# Changing a nanobody against a mercury ion binding protein

The target is a mercury ion binding protein from Methanosarcinaceae.

Target sequence: MGSITGKGVFSLVQETIKIEGMECDHCVMRVGRAIASVEGVVEVDVSLEKKEAVVDFEDNRTDSGKIRDAIREAGYEPL

Starting nanobody, numbered sequentially along the chain: QVQLVESGGGLVQPGGSLRLSCAASGFDLEDDIINWVRQPPGKGLEWVSGILVRFDFTTYADSVEGRFTIIRDNDKKMVYLQMTSLKTEDTAVYYCAREDFDGKGPDAGYYDVEGQGTQVTVSS

Co-folded model of the target and the binder:
Amino acid sequence: MGSITGKGVFSLVQETIKIEGMECDHCVMRVGRAIASVEGVVEVDVSLEKKEAVVDFEDNRTDSGKIRDAIREAGYEPL
Amino acid sequence: QVQLVESGGGLVQPGGSLRLSCAASGFDLEDDIINWVRQPPGKGLEWVSGILVRFDFTTYADSVEGRFTIIRDNDKKMVYLQMTSLKTEDTAVYYCAREDFDGKGPDAGYYDVEGQGTQVTVSS
């Protein structure tokens, strides 16, 4: 249970991750699935044009490092 | 047993609309990517659209963006392709297919399950 101190529990963080190796729509979807598999990820938006993923996650359940590890395990390089 | 079954194809006039259905069984849609691909007469497979079902994250080929919408219904284990403003070049057999995650990286196989297809014909 989260704590409250005059406001609601606030745990969402948004991070933009640059990713090498995304050259096709399948790559975009595979990166998206890899990120989605990380517990605590709430939203994923992957851009082939920008070579990046915008990830919303709960910072009490995951972090940027775990998300980057998942991208790497899928065969892509997060920067 | 994992299955995908397409339906909803037919004959329509240019500018018309159709909704294709993809019924899934034997797996949890929420954890997977479902794609629509098509095969025009005498040509190879052409990717149309995909959805990462859990987050409703969708992508479209440039040729259909703005005209086609991929839609999920997790309770019914269904994915749909809503097609509008149809053109004669949209004539094809349409398949729904599950993304293959057995391999890793950009050179992995693309699909490990696909249905028999449903014919869409756009003609005056």

All structures and binding effects here are computed predictions, not measurements.

## G109A

Does G109A weaken or strengthen binding?

Prediction: Neither; it holds about steady.

The binder's G109 makes a backbone hydrogen bond to target R30. Alanine only grazes that arginine, and binder Y111 stops resting against target H26. These losses appear tolerable, but the starting sequence remains the working design.

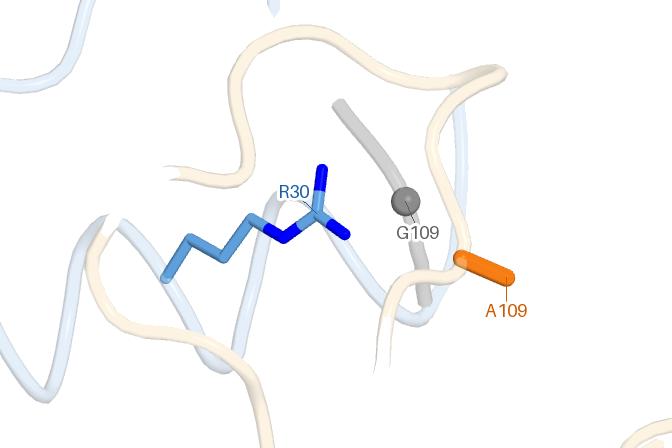
G109A beside target R30, with old side chains in gray, new ones in orange and target residues in blue. Each close-up shows one of several predicted models, with close polar atoms joined by dashes; some don't hold up in repeat predictions, and the text doesn't count them.

## L52N/F101Q

Which binds more tightly, L52N/F101Q or the working design?

Prediction: The working design.

Binder L52 lies against target G32 and R33, and binder F101 also meets that arginine. With both replaced by polar amides, the variant has no reliable docked structure. Losing nonpolar contact with the helix is a plausible cause.

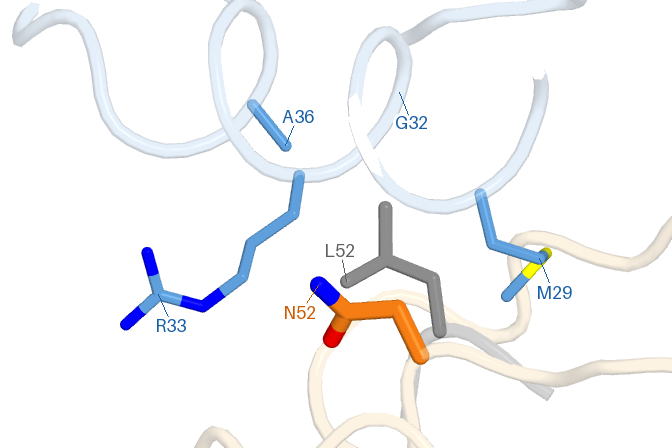
L52N near target M29, G32, R33 and A36.

## F55L/D100T

Is F55L/D100T neutral for binding?

Prediction: Yes, roughly neutral.

Binder F55 spans target A36, V42, E43 and V44, whereas the smaller leucine reaches only A36. Binder position 100 loses its backbone hydrogen bond to target R30, while binder W47 gains a hydrogen bond to target H26, perhaps compensating. Neither change is kept.

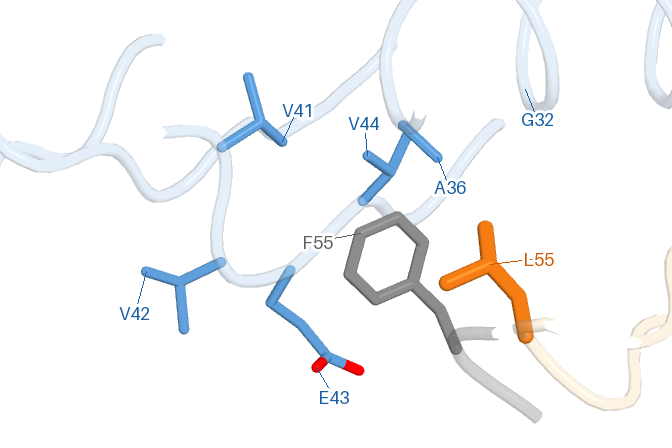
F55L beside target A36 and V41 through V44.

## I33Y

What does I33Y do to binding?

Prediction: Binding becomes weaker.

Binder I33 nestles against target M29 and R33. The tyrosine variant cannot be placed with confidence, suggesting that its ring is too bulky for this spot on the helix.

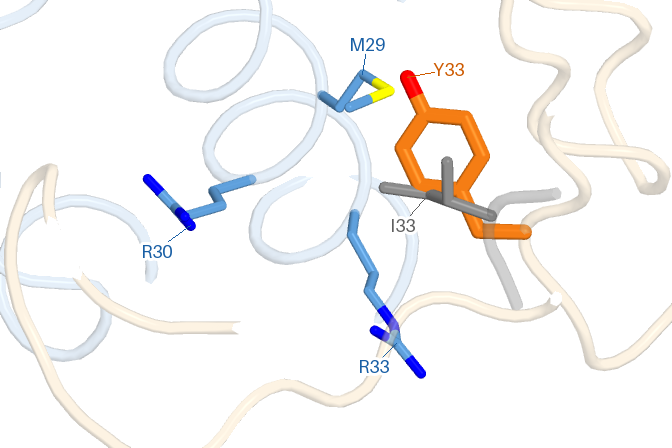
I33Y near target M29, R30 and R33.

## I51Y/R54F

Does I51Y/R54F weaken or strengthen binding?

Prediction: It weakens binding.

Binder I51 only brushes target M29, while binder R54 hydrogen bonds to the backbone of target A36. Phenylalanine's side chain cannot make that bond. Still, no dependable complex emerges, and either change could be responsible.

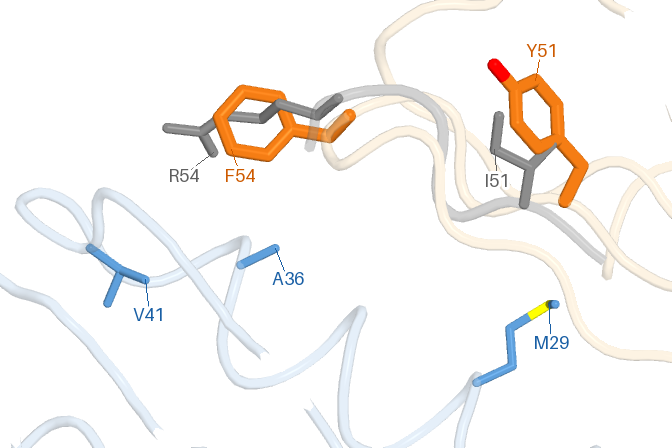
I51Y/R54F with target M29, A36 and V41.

## F101K

Which binds more tightly, F101K or the working design?

Prediction: The F101K variant, by a wide margin.

Phenylalanine rests against target R33, whereas lysine hardly touches it. Trading an aromatic contact for a positive charge near arginine is not an obvious gain, and the contacts do not explain it. F101K joins the working design.

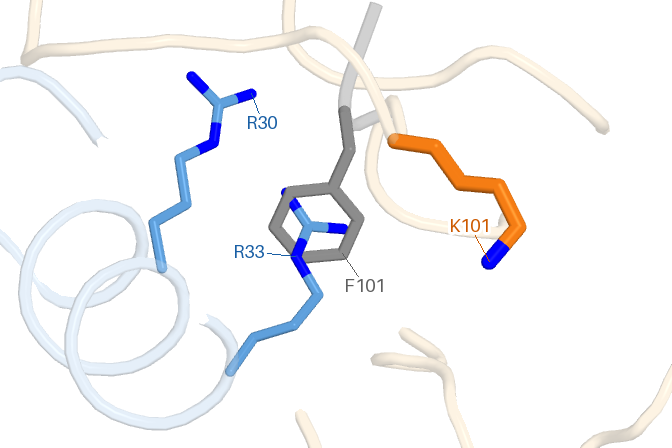
F101K near target R30 and R33.

## P106R

Is P106R a neutral change?

Prediction: No, it is detrimental.

Binder P106 sits against target Y76, while arginine contacts target E23 instead. Despite their opposite charges, the new pairing apparently cannot make up for proline's ring contact or its restraint on the loop.

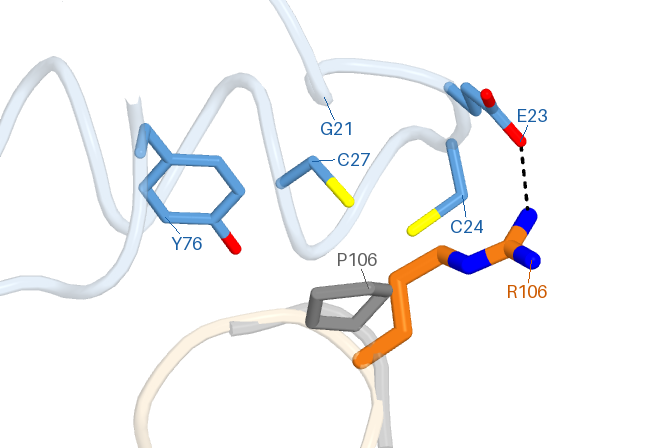
P106R with target E23, C24, C27 and Y76.

## G103N

How does G103N affect binding?

Prediction: Binding becomes weaker.

Binder G103 skims target R30 and R33, and asparagine settles more closely against R30. However, target H26 loses contacts with binder E99 and Y110, including a hydrogen bond, while gaining one with binder W47. Those losses may outweigh the gains.

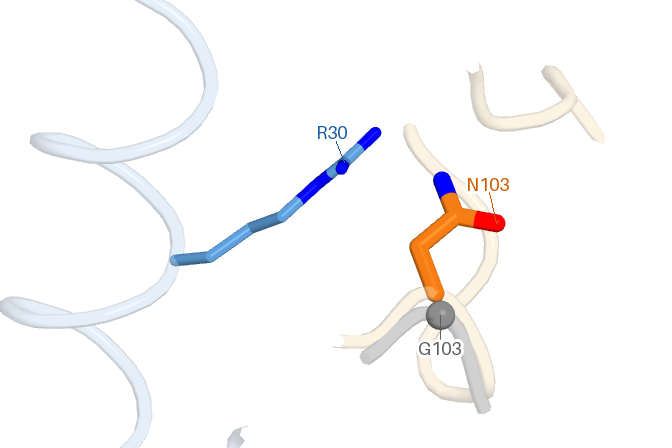
G103N beside target R30.

## D31A/G105P

Does D31A/G105P weaken or strengthen binding?

Prediction: It strengthens binding.

Binder position 31 scarcely touches target R33 before or after. At binder position 105, proline gives up glycine's backbone hydrogen bonds to target R30 and A74 and leans against R30. Binder K104 shifts from target A74 to G75 and Y76, hydrogen bonding to the G75 backbone.

Proline may stabilize a useful loop shape, though neither change is tested alone. Both are carried forward.

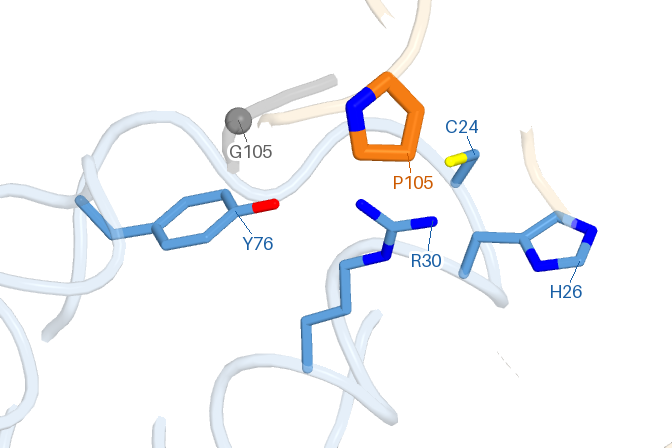
G105P near target C24, H26, R30 and Y76, with the old binder overlaid on the new pose.

## G103N with P105 in place

Which binds more tightly, G103N or the updated working design?

Prediction: The working design, by far.

Binder G103 now makes a backbone hydrogen bond to target R30, while asparagine finds no lasting contact. Binder K104 loses its bond to target G75 and its contact with Y76, and binder P105 leaves target R30. The loop may need glycine's backbone freedom here.

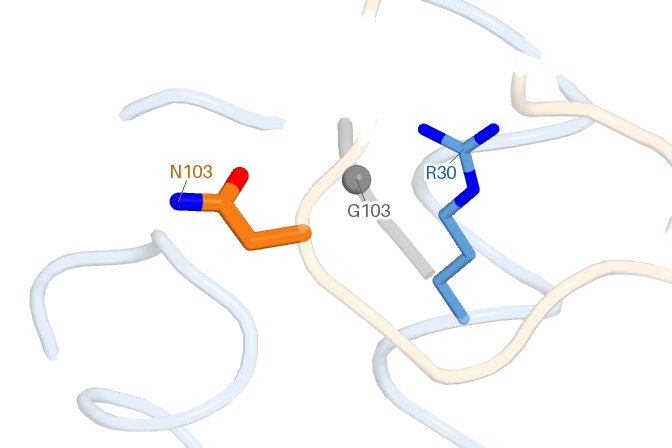
G103N and target R30.

## V53P/F55L

Is V53P/F55L neutral for binding?

Prediction: No, it is strongly detrimental.

Binder V53 has no consistent target contact, while binder F55 covers target A36 and V41 through V44. The variant yields no trustworthy pose. Because F55L is tolerated in an earlier pairing, backbone distortion by proline is a suspect, but the backgrounds differ.

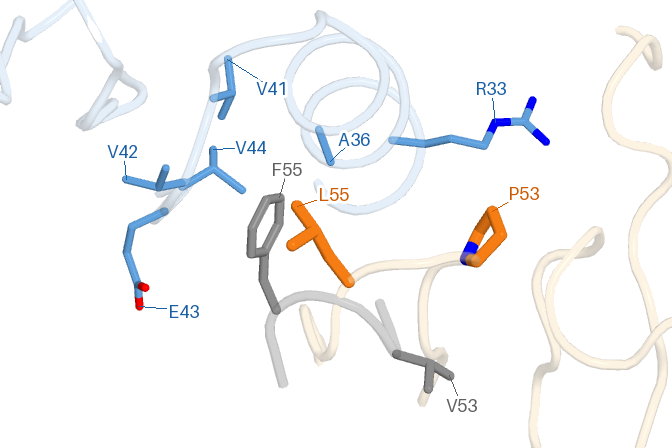
V53P/F55L near target R33, A36 and V41 through V44.

## P106R with P105 in place

What does P106R do to binding in this setting?

Prediction: Binding becomes much weaker.

Binder P106 now has no steady partner, and arginine merely grazes target R30. Yet binder K104 loses its hold on target G75 and Y76, suggesting that this proline helps by positioning its neighbors.

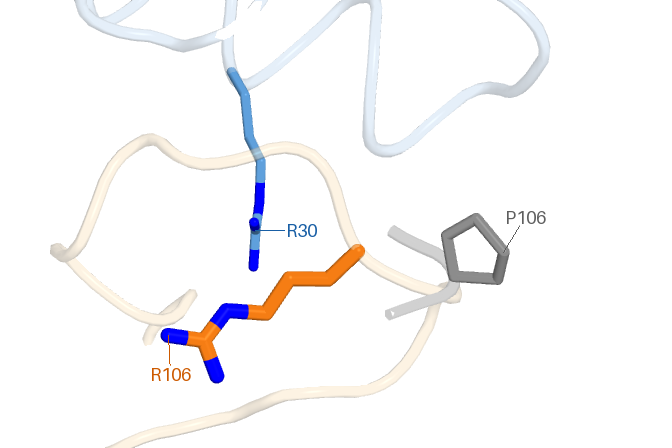
P106R near target R30.

## N35D/L52F

Does N35D/L52F weaken or strengthen binding?

Prediction: It weakens binding greatly.

Binder N35 lightly touches target H26, and binder L52 fits against target G32 and R33. The variant's placement is uncertain. A partly buried charge or an oversized ring could each be the cause.

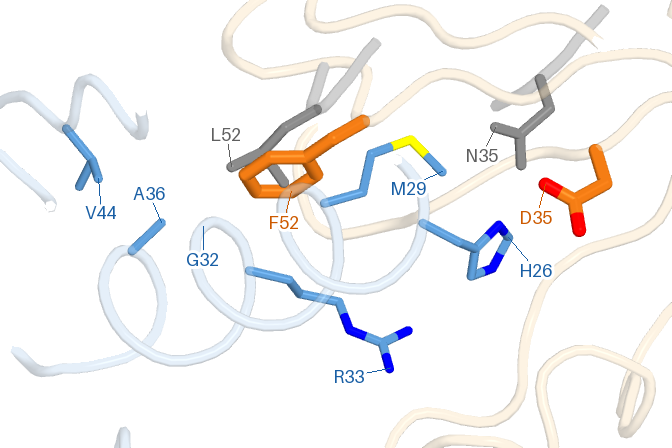
N35D/L52F with target H26, M29, G32 and R33.

## F57M/D100E

Which binds more tightly, F57M/D100E or the working design?

Prediction: The F57M/D100E variant.

Methionine keeps phenylalanine's contacts with target V28, M29 and V46 and adds D45. Its flexible chain may fit better between helix and strand. Glutamate preserves the backbone hydrogen bond that binder D100 now makes to target R33. The two effects cannot be separated, and both changes enter the working design.

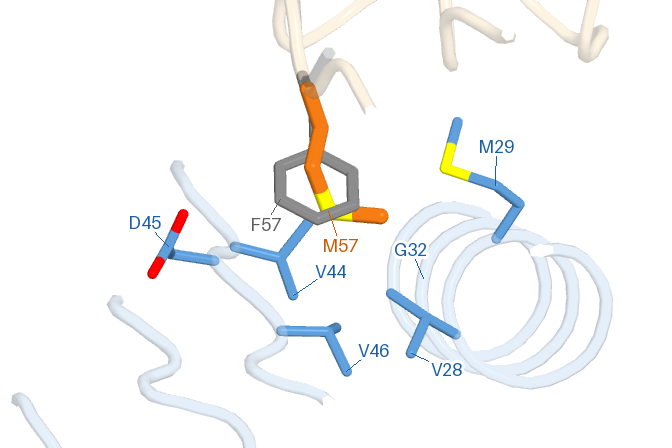
F57M beside target V28, M29, D45 and V46.

## A108P

Is A108P a neutral change?

Prediction: No, it is detrimental.

Alanine has no stable contact, while proline gains a backbone hydrogen bond to target R30. Binder P105 also reaches target Y76, but binder K104 lets go of target G75 and Y76, apparently an unfavorable trade.

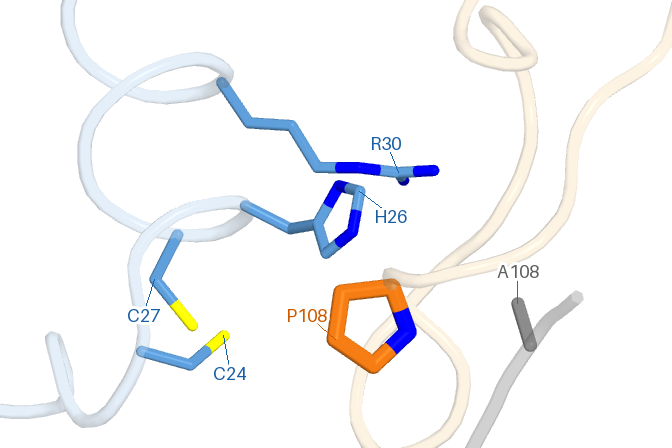
A108P near target C24, H26, C27 and R30, with the old binder overlaid on the new pose.

## D102E/P106R

What consequence does D102E/P106R have for binding?

Prediction: Binding becomes weaker.

With either residue, binder position 102 only brushes target R30, and binder position 106 has no steady partner. Binder G109 loses its backbone hydrogen bond to target R30, hinting at an indirect effect on loop shape.

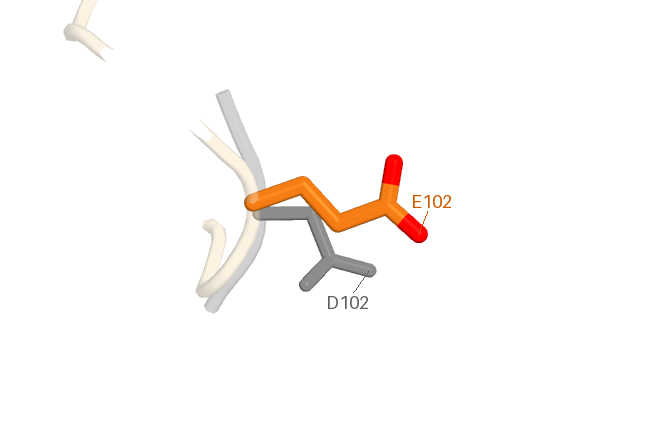
D102E, with no target residue close enough to draw.

## P106R with M57 and E100 in place

Does P106R alone weaken or strengthen binding here?

Prediction: It weakens binding sharply.

Neither proline nor arginine engages the target consistently. Binder K104 loses its hydrogen bond to target G75, and binder E99 stops packing against target R33. Binder K101 no longer sits near that arginine's like charge, but any relief seems insufficient.

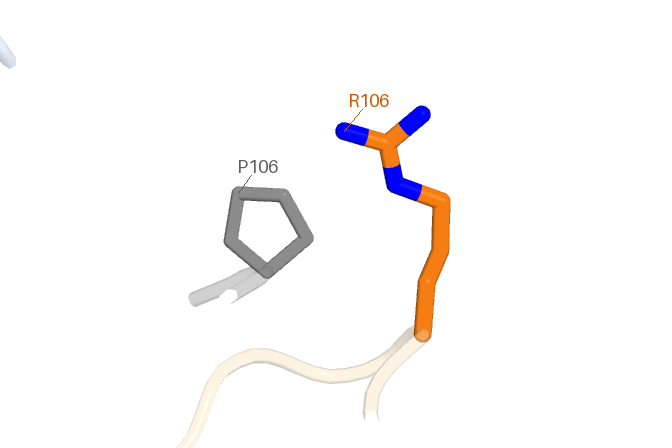
P106R, with the old binder overlaid on the new pose and no target residue close enough to draw.

## What this target wants from a binder

The best design carries D31A/F57M/D100E/F101K/G105P. It is predicted to bind far better than the start, with moderate confidence in its interface.

Final sequence: QVQLVESGGGLVQPGGSLRLSCAASGFDLEADIINWVRQPPGKGLEWVSGILVRFDMTTYADSVEGRFTIIRDNDKKMVYLQMTSLKTEDTAVYYCAREEKDGKPPDAGYYDVEGQGTQVTVSS

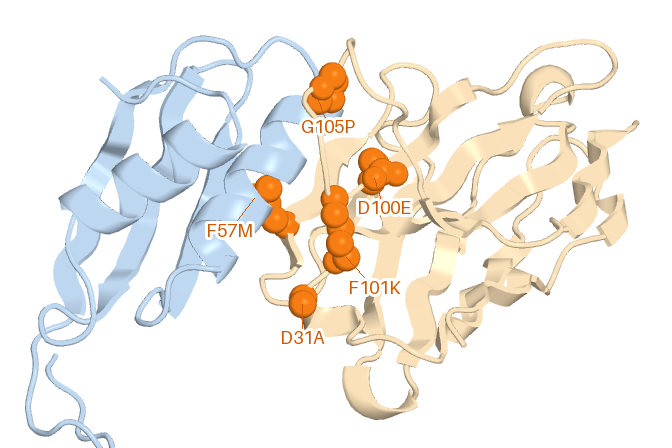
The final complex, with the target pale blue, the binder pale orange and changed side chains as orange spheres.

The predictions favor nonpolar side chains along the target's helix and neighboring strand. Binder I33 and L52 cover target M29, G32 and R33. Binder F55 spans target A36 and V41 through V44, and binder M57 bridges target V28 and V46.

Polar and aromatic contacts complete the modelled site. The binder's acidic E99 forms a salt bridge with target R30 and a hydrogen bond with target H26, which also meets the rings of binder W47, Y110 and Y111. Binder R54 donates hydrogen bonds to the target backbone at A36 and V41.

In the binder's long loop, the predictions favor lysine over phenylalanine at 101, glycine at 103 and proline at 106. Proline at 105, favored together with A31, accompanies K104's reach to target G75 and Y76.

The predictions argue against tyrosine at binder position 33, asparagine at 103, arginine at 106 and proline at 108. More tentatively, since these changes come in pairs, they argue against replacing binder L52, V53 or R54. Above all, a new local contact seems a poor bargain when it displaces contacts elsewhere in the loop.